Target, a CheY or CheY-like receiver domain from an unclassified Pseudomonas: MHSLNVLIIEEHPAQVLHLHQALNACGVFNVRVAEGVTALAQALKGGWAPDIALVDSRCDRTLVGALLEYPPQMSLIVRGEGRASPLELKARKEGIRVLGTLPLQPATRPLHAMLEHYRQTTPRAPKG

Starting binder, a 64-residue minibinder: DEAIKALKSFAREIKEEFPNARIELFRVKEDDKIKLYAAIYLGNRIYIFKKRGKKMRLVEIDVR

In silico complex, binder last:
Amino acid sequence: MHSLNVLIIEEHPAQVLHLHQALNACGVFNVRVAEGVTALAQALKGGWAPDIALVDSRCDRTLVGALLEYPPQMSLIVRGEGRASPLELKARKEGIRVLGTLPLQPATRPLHAMLEHYRQTTPRAPKG
Amino acid sequence: DEAIKALKSFAREIKEEFPNARIELFRVKEDDKIKLYAAIYLGNRIYIFKKRGKKMRLVEIDVR
């Protein structure tokens, strides 16, 4: 868990705090946040490559589009209500792995389970 | 004045979601302009938000 690079795509500050706290509780400390296209570009500068993006399914289409163009090996966790969100369908069409869907305010245990699934099914850790 | 009210409203929303958070609102003079910030102390972290128009943008995360 400690070597995972996680990107939070979220426009609402309270949700950012919740997710950051939840990720830290799962042992994930390499966390960056993007609330818009400019912040996304800055988060991806310097060769920092996310392993996982936690994406609010309600985020602006421009921000989602920009996200899906950048990292070829990034996996997604989609946050929101319902199944087969437009984000999830678009990501799969682009060949991007979707690990699963969580509610907007995920409990730590379901989040940890999904991160553990990624770790067990992904053959290389990007950092030691 | 509306900027200050918006900042206080932001602080109230955060406090409602995180009752244990301590929130400090402050201003910094940058290039002859007053910029509005919120520092949110939650757990072992300090989350620094800067007011950007109608939104609050996270600009820094520190360890307490």

The site centers on a target helix that presents Pro13, Ala14, Leu17, His18, His20, Gln21 and Asn24, with Val33 on a nearby strand and Glu35 in a loop. The binder meets it with a helix and a beta sheet. All structures and binding outcomes here come from computation, not measurement. Every mutation is in the binder, and each variant is built from and compared with the incumbent, the best design so far.

## Variant 1

The mutations are Ile14 to Thr, Arg45 to Ala and Phe49 to Ile. Ile14 rests on target Pro13, Ala14 and Leu17, and Phe49 on target Pro13 and Leu17. Arg45 lies against target His20 and hydrogen-bonds to target Asn24.

Predicted recognition of the target is far poorer than in the starting design, and no reliable pose emerges. All three side chains shrink, probably leaving the target helix poorly covered.

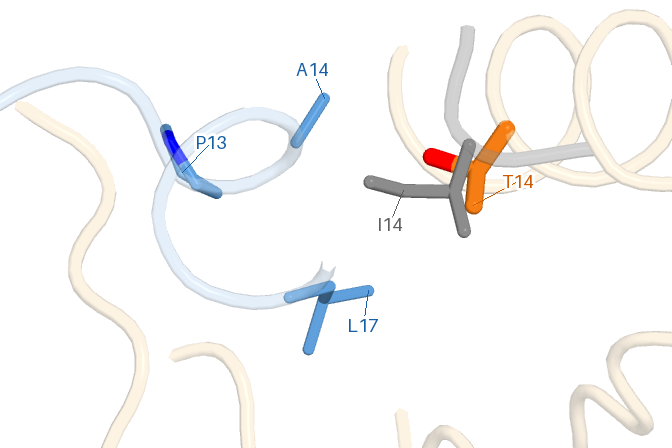
Ile14 to Thr, overlaid on the incumbent's pose, with the old side chain gray, the new one orange, and target Pro13, Ala14 and Leu17 blue. Each close-up shows one of several predicted models, with close polar atoms joined by dashes; the discussion ignores those that don't recur across predictions.

## Variant 2

Glu17 goes to Arg, Arg57 to Tyr and Ile61 to Tyr. Glu17 touches target Ala14, Arg57 forms a salt bridge with target Glu35, and Ile61 contacts target His20.

Affinity is estimated to be much lower than the incumbent's. New hydrogen bonds appear, including Arg17 to target Gln105 and Tyr61 to the backbone of target Val33's neighbor along the chain, Val31. However, Tyr57 cannot keep the salt bridge, and Ile14 leaves target Pro13. These losses may outweigh the added bonds.

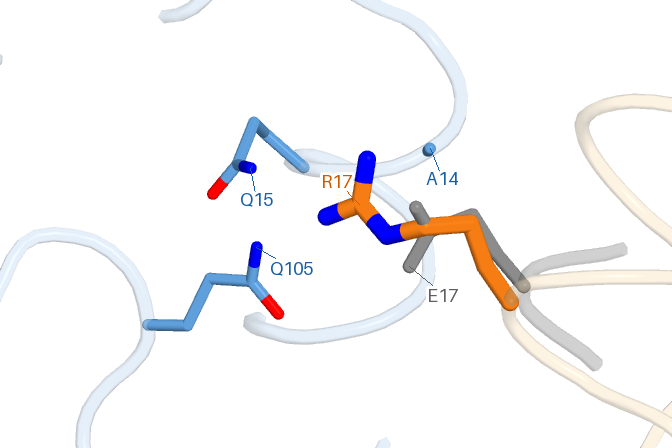
Glu17 to Arg, with target Ala14, Gln15 and Gln105.

## Variant 3

Ile14 goes to Arg, Arg57 to Asn and Ile61 to Thr. The original residues contact the target's Pro13–Ala14–Leu17 patch, Glu35 and His20, respectively.

Following these mutations, predicted binding is sharply reduced, with no dependable placement of the binder. Likely costs include putting a charge on a nonpolar patch and removing the one that pairs with target Glu35.

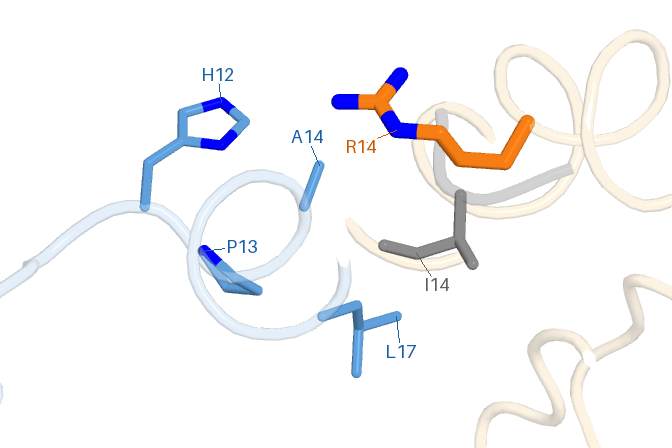
Ile14 to Arg, overlaid on the incumbent's pose, with target Pro13, Ala14 and Leu17.

## Variant 4

This variant combines Tyr47 to Glu, Phe49 to Met and Lys55 to Met. Tyr47 lies on target Leu17 and His20 and hydrogen-bonds to target His20 and Gln21. Phe49 covers target Pro13 and Leu17, while Lys55 only grazes target Glu11.

For modelled binding, the combination is very harmful, and the pose is uncertain. Tyrosine offers both a nonpolar face and a hydroxyl. Glutamate can accept hydrogen bonds but is probably a poor cover for a leucine.

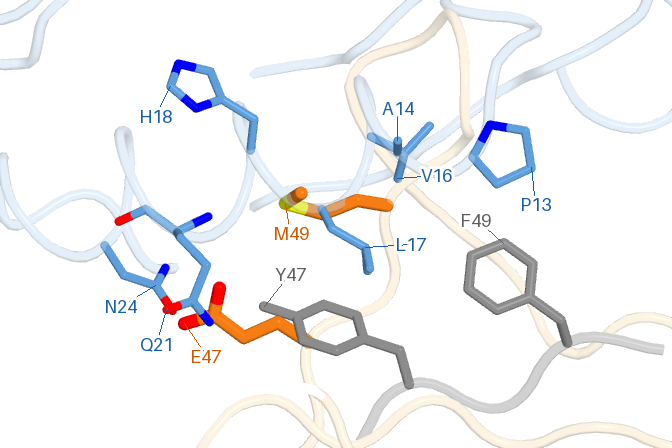
Tyr47 to Glu and Phe49 to Met, overlaid on the incumbent's pose, with target residues including Pro13, Leu17 and Gln21.

## Variant 5

Here Phe18 to Val, Arg45 to Tyr and Leu58 to Ile are examined. Phe18 contacts target Ala14, Leu17 and His18; Arg45 reaches target His20 and Asn24; Leu58 sits on target Val33.

Predicted binding is enhanced, and this variant becomes the incumbent, carrying all three mutations forward. Tyr45 keeps the His20 contact and the hydrogen bond to target Asn24, and now also packs against that asparagine. Ile58 stays on target Val33. Val18 and Leu42 are both out of contact with target Leu17, while Glu17 gains a backbone-mediated hydrogen bond with target His18. The tyrosine's added packing is a plausible benefit, though its share is not isolated.

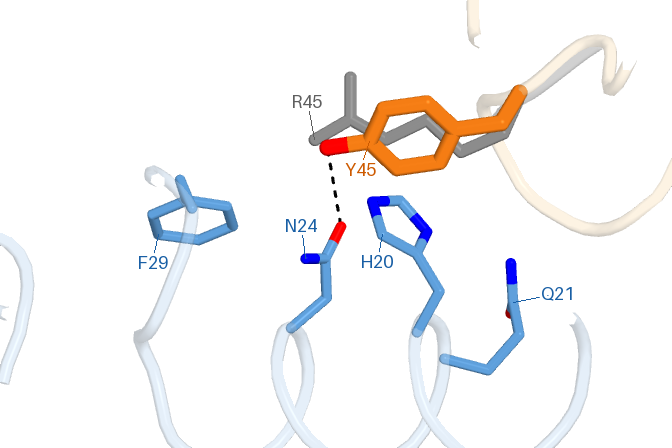
Arg45 to Tyr, with target His20, Gln21, Asn24 and Phe29.

## Variant 6

The mutations are Phe10 to Met, Tyr47 to Leu and Met56 to Tyr. Phe10 rests on target Pro13, which Met56 only brushes, and Tyr47 engages target Leu17, His20 and Gln21.

Taken together, they appear to disfavor predicted binding strongly, and no convincing pose is found. Leucine cannot make the tyrosine's side-chain hydrogen bonds, and methionine lacks the flat ring that suits a proline. Either could matter.

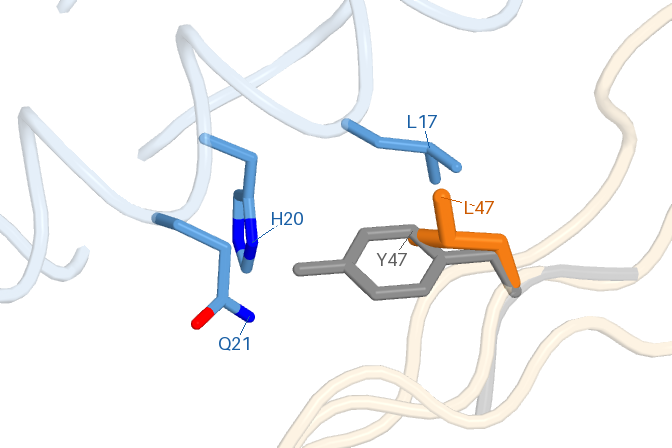
Tyr47 to Leu, overlaid on the incumbent's pose, with target Leu17, His20 and Gln21.

## Variant 7

Ile14 goes to Glu, Leu42 to Phe and Ile58 to Met. Ile14 covers the target's nonpolar patch, Leu42 touches target Gln21 and shares a backbone hydrogen bond with it, and Ile58 meets target Val33.

Modelled recognition is much poorer than the incumbent's, and the binder cannot be placed reliably. Burying a carboxylate against target Pro13, Ala14 and Leu17 is a likely penalty.

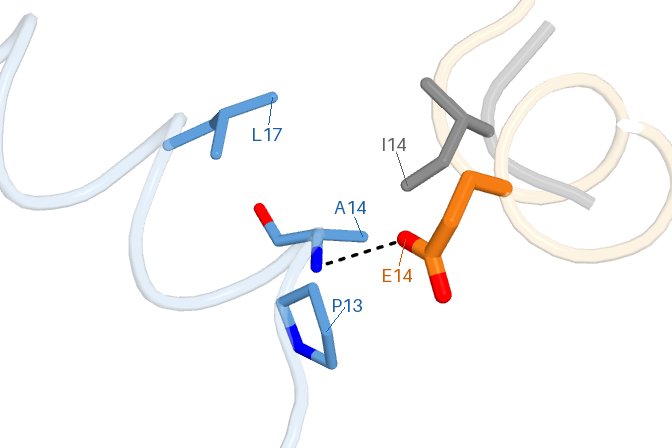
Ile14 to Glu, with target Pro13, Ala14 and Leu17.

## Variant 8

Leu42 goes to His, Gly43 to Gln and Arg57 to His. Leu42 bonds to target Gln21, Gly43 scarcely reaches it, and Arg57 pairs with target Glu35.

Estimated affinity falls far below the incumbent's. His42 and Gln43 both touch target Gln21, but the backbone hydrogen bond is gone, and His57 replaces the salt bridge with a hydrogen bond. Ile14 also loses target Leu17, and Val18 loses target Ala14 and His18, suggesting that the change loosens packing farther along the site.

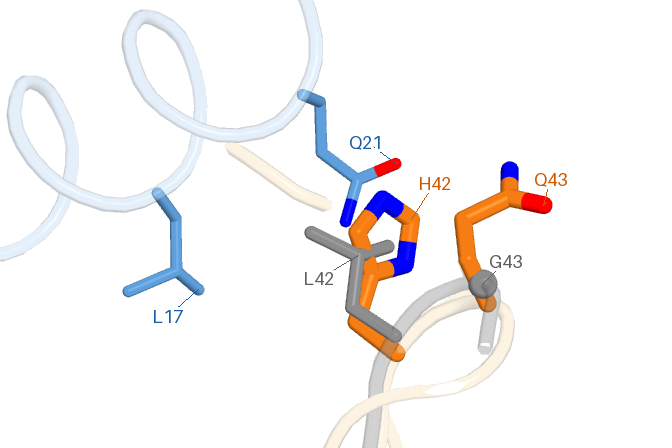
Leu42 to His and Gly43 to Gln, with target Leu17 and Gln21.

## Variant 9

This variant combines Phe10 to Ile, Ile14 to Val and Lys55 to Tyr. Phe10 and Ile14 share target Pro13, Ile14 extends to target Ala14 and Leu17, and Lys55 skims target Glu11.

After these mutations, computed binding is greatly reduced and the pose is unresolved. Positions 10 and 14 stay nonpolar but shrink, so size may matter as well as hydrophobicity. Tyr55 could also contribute.

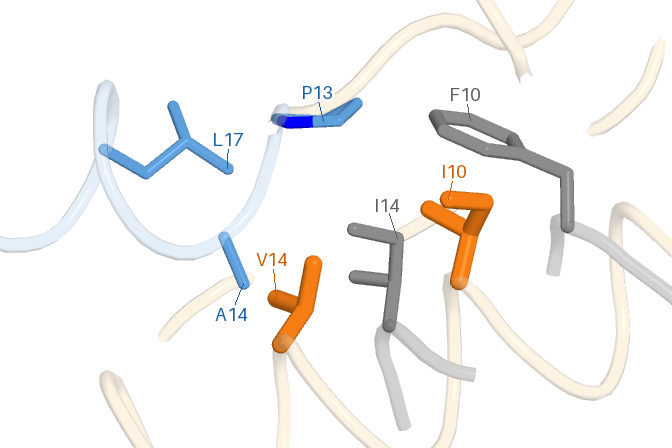
Ile14 to Val and Phe10 to Ile, with target Pro13, Ala14 and Leu17.

## Variant 10

The mutations are Glu17 to Phe, Lys55 to Tyr and Ile58 to Asn. Glu17 contacts target Ala14 and His18, Lys55 lies marginally against target Glu11, and Ile58 rests on target Val33.

For predicted binding, the set is severely harmful, leaving no trustworthy pose. Polar asparagine is probably a poor partner for valine, and the phenyl ring may crowd target Ala14.

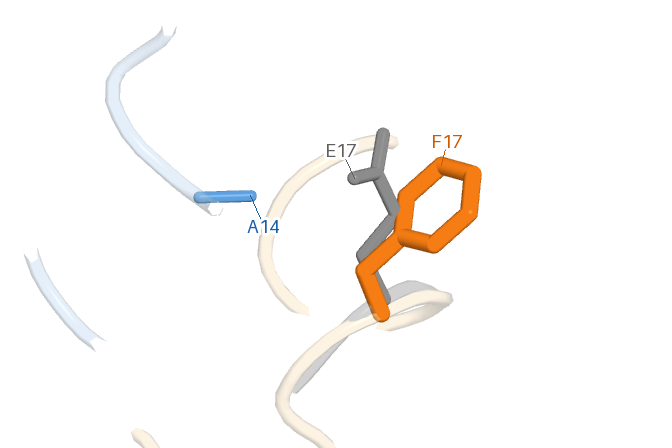
Glu17 to Phe, with target Ala14.

## Variant 11

Here Val18 to Met, Phe49 to Tyr and Arg57 to Ile are examined. Val18 touches target Ala14 and His18, Phe49 covers target Pro13 and Leu17, and Arg57 pairs with target Glu35.

Expected binding is greatly diminished. Met18 trades target Ala14 for Leu17, which Leu42 also regains, and Tyr49 keeps the phenylalanine's partners. Ile57 touches target Glu35 without complementing its charge, and Glu17 loses its bond to target His18. The lost polar interactions may explain the drop.

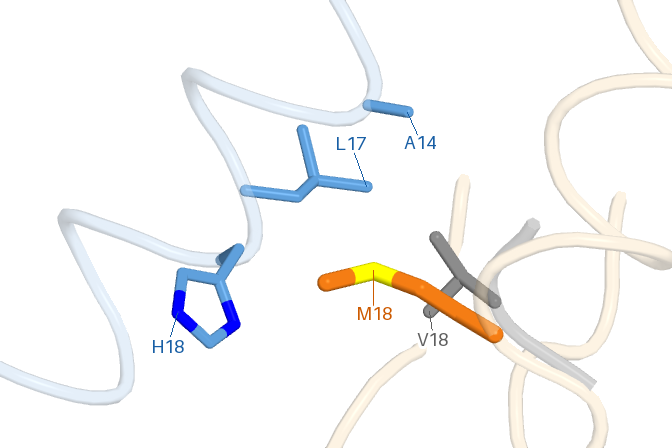
Val18 to Met, with target Ala14, Leu17 and His18.

## Variant 12

Val18 goes to Phe, Tyr37 to Phe and Ile40 to Val. Val18 contacts target Ala14 and His18, Tyr37 has no persistent target partner, and Ile40 meets target Leu17.

As a group, these appear to disfavor predicted binding, though less severely than the preceding set. Phe18 and Leu42 reach target Leu17 while Val40 withdraws from it. Binder Glu13 gains target Ala14, and Glu17 bonds to target Gln105. The backbone hydrogen bonds with target His18 and Gln21 disappear, perhaps reflecting a less favorable seating.

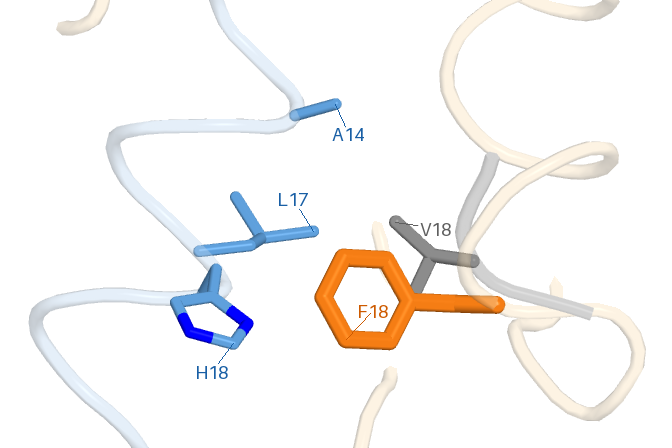
Val18 to Phe, with target Ala14, Leu17 and His18.

## Variant 13

The mutations are Tyr47 to Ala, Phe49 to Leu and Lys55 to Arg. The two rings span target Pro13, Leu17, His20 and Gln21, and Lys55 is at the fringe of target Glu11.

Predicted recognition is far poorer than the incumbent's. The binder adopts a different pose in which none of the new residues holds a lasting target contact. This suggests that the aromatic pair helps anchor the sheet on the target helix.

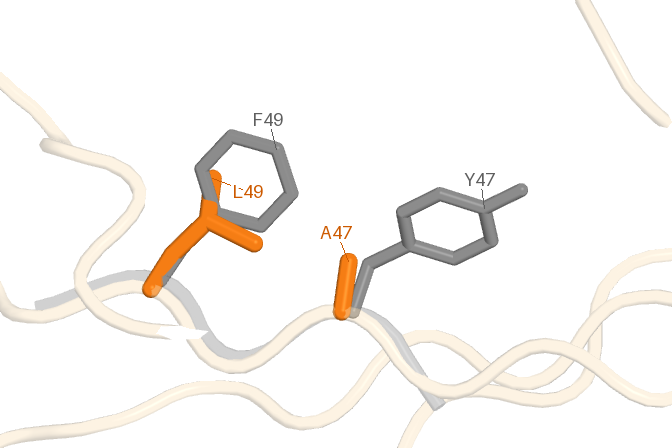
Tyr47 to Ala and Phe49 to Leu, with the incumbent overlaid on the new pose and no target residue near enough to draw.

## Variant 14

Ser9 goes to Lys, Asp62 to Lys and Arg64 to Gln. None of the original residues consistently touches the target.

Affinity is estimated to be higher than the incumbent's, so this variant takes its place and all three mutations are kept. The new residues also lack stable target contacts, so contacts do not explain the gain. The binder becomes more positive, which might affect long-range electrostatics or its own fold.

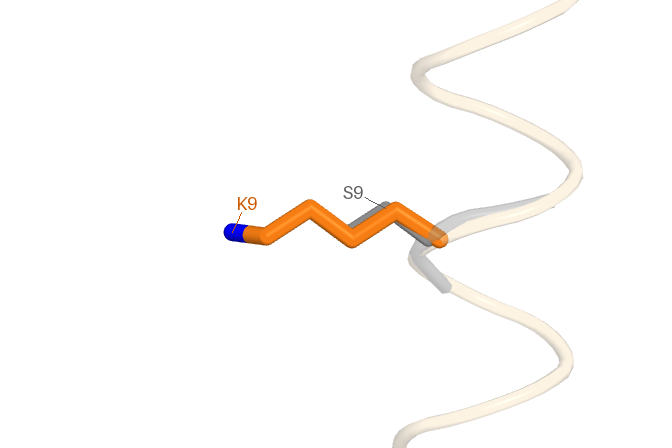
Ser9 to Lys, with no target residue near enough to draw.

## Variant 15

This variant combines Lys5 to Arg, Glu13 to Asp and Val28 to Gly, all at positions without regular target contact.

Following these mutations, predicted binding is essentially unaltered, and the incumbent stays. The replacements remain off the interface, and the first two conserve charge, which may explain the tolerance.

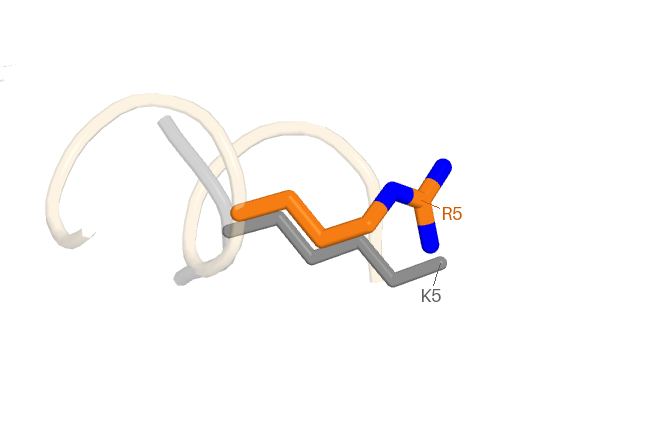
Lys5 to Arg, with no target residue within drawing range.

## Variant 16

Glu17 goes to Gly, Phe49 to Glu and Ile61 to Leu. Glu17 contacts target Ala14 and His18, Phe49 covers target Pro13 and Leu17, and Ile61 touches target His20.

For computed binding, the combination is highly damaging, and no credible pose results. Glu49 would put a charge against nonpolar target residues, and glycine may weaken the binder's helix.

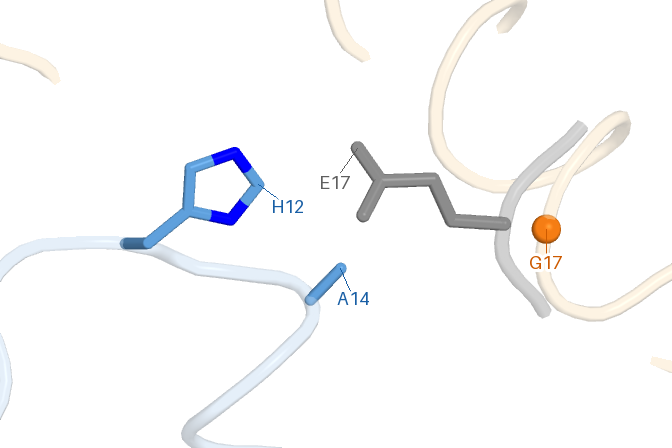
Glu17 to Gly, overlaid on the incumbent's pose, with target His12 and Ala14.

## Variant 17

Here Ala6 to Ile, Leu36 to Asn and Ile40 to Val are examined. Only Ile40 has a consistent partner, target Leu17.

Predicted binding is about unaffected, and the incumbent is retained. Val40 just grazes target Leu17, and the other two make no lasting contact. Full packing from position 40 seems dispensable, perhaps because Ile14, Tyr47 and Phe49 also cover that leucine.

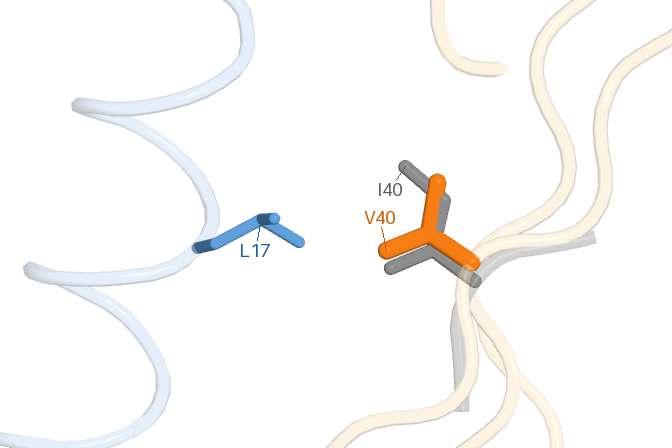
Ile40 to Val, with target Leu17.

## Variant 18

The mutations are Asp1 to Ser, Val18 to Phe and Asp32 to Gly. Val18 touches target Ala14 and His18, while neither aspartate has a regular target partner.

Together they appear binding-neutral in the prediction, leaving the incumbent in place. Phe18 adds target Leu17, but Ile14 loses target Pro13, Leu42 loses its bond to target Gln21, and Glu17 bonds to target His18 without the backbone. Gains and losses may cancel. Since Phe18 and Val40 each occur in a neutral variant, neither alone clearly explains the decline in variant 12.

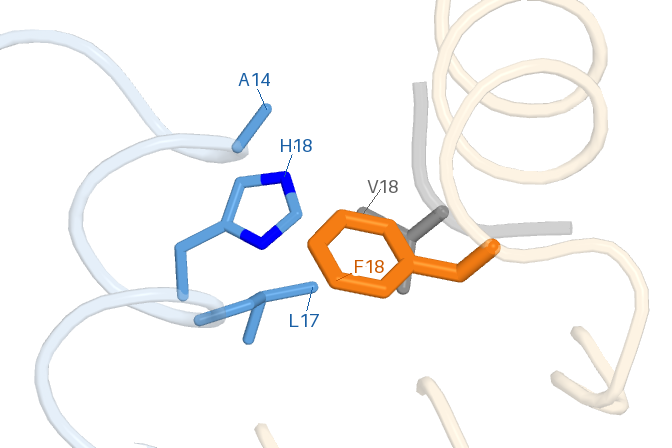
Val18 to Phe, beside target Ala14, Leu17 and His18.

## What the target asks of a binder

The best design overall is variant 14: DEAIKALKKFAREIKEEVPNARIELFRVKEDDKIKLYAAIYLGNYIYIFKKRGKKMRIVEIKVQ

It carries Ser9 to Lys, Phe18 to Val, Arg45 to Tyr, Leu58 to Ile, Asp62 to Lys and Arg64 to Gln. It is predicted to bind better than the starting design, with a confidently modelled interface.

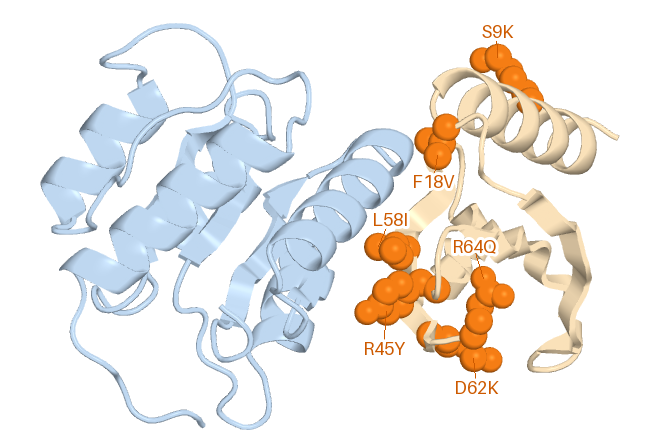
The final complex, with the target pale blue, the binder pale orange and side chains that differ from the start as orange spheres.

Because mutations always come in groups, preferences at single positions are inferences. The predictions favor full nonpolar coverage of target Pro13, Ala14 and Leu17 by binder Phe10, Ile14 and Phe49. Farther along the target helix, they favor rings that also hydrogen-bond: Tyr47 for target His20 and Gln21, and Tyr45 for target His20 and Asn24. Binder Glu17, Leu42 and Ile61 complete this surface.

At the edge, the predictions favor an aliphatic residue at binder position 58 against target Val33, and Arg57 near target Glu35, although the final model shows only packing there rather than a salt bridge. Binder position 18 can accommodate Val or Phe, and position 40 Ile or Val. The changes to avoid are charged or smaller side chains at binder positions 14 and 49, loss of the rings at 10 and 47, and replacement of Arg57, since every variant containing one of these is predicted to bind far worse.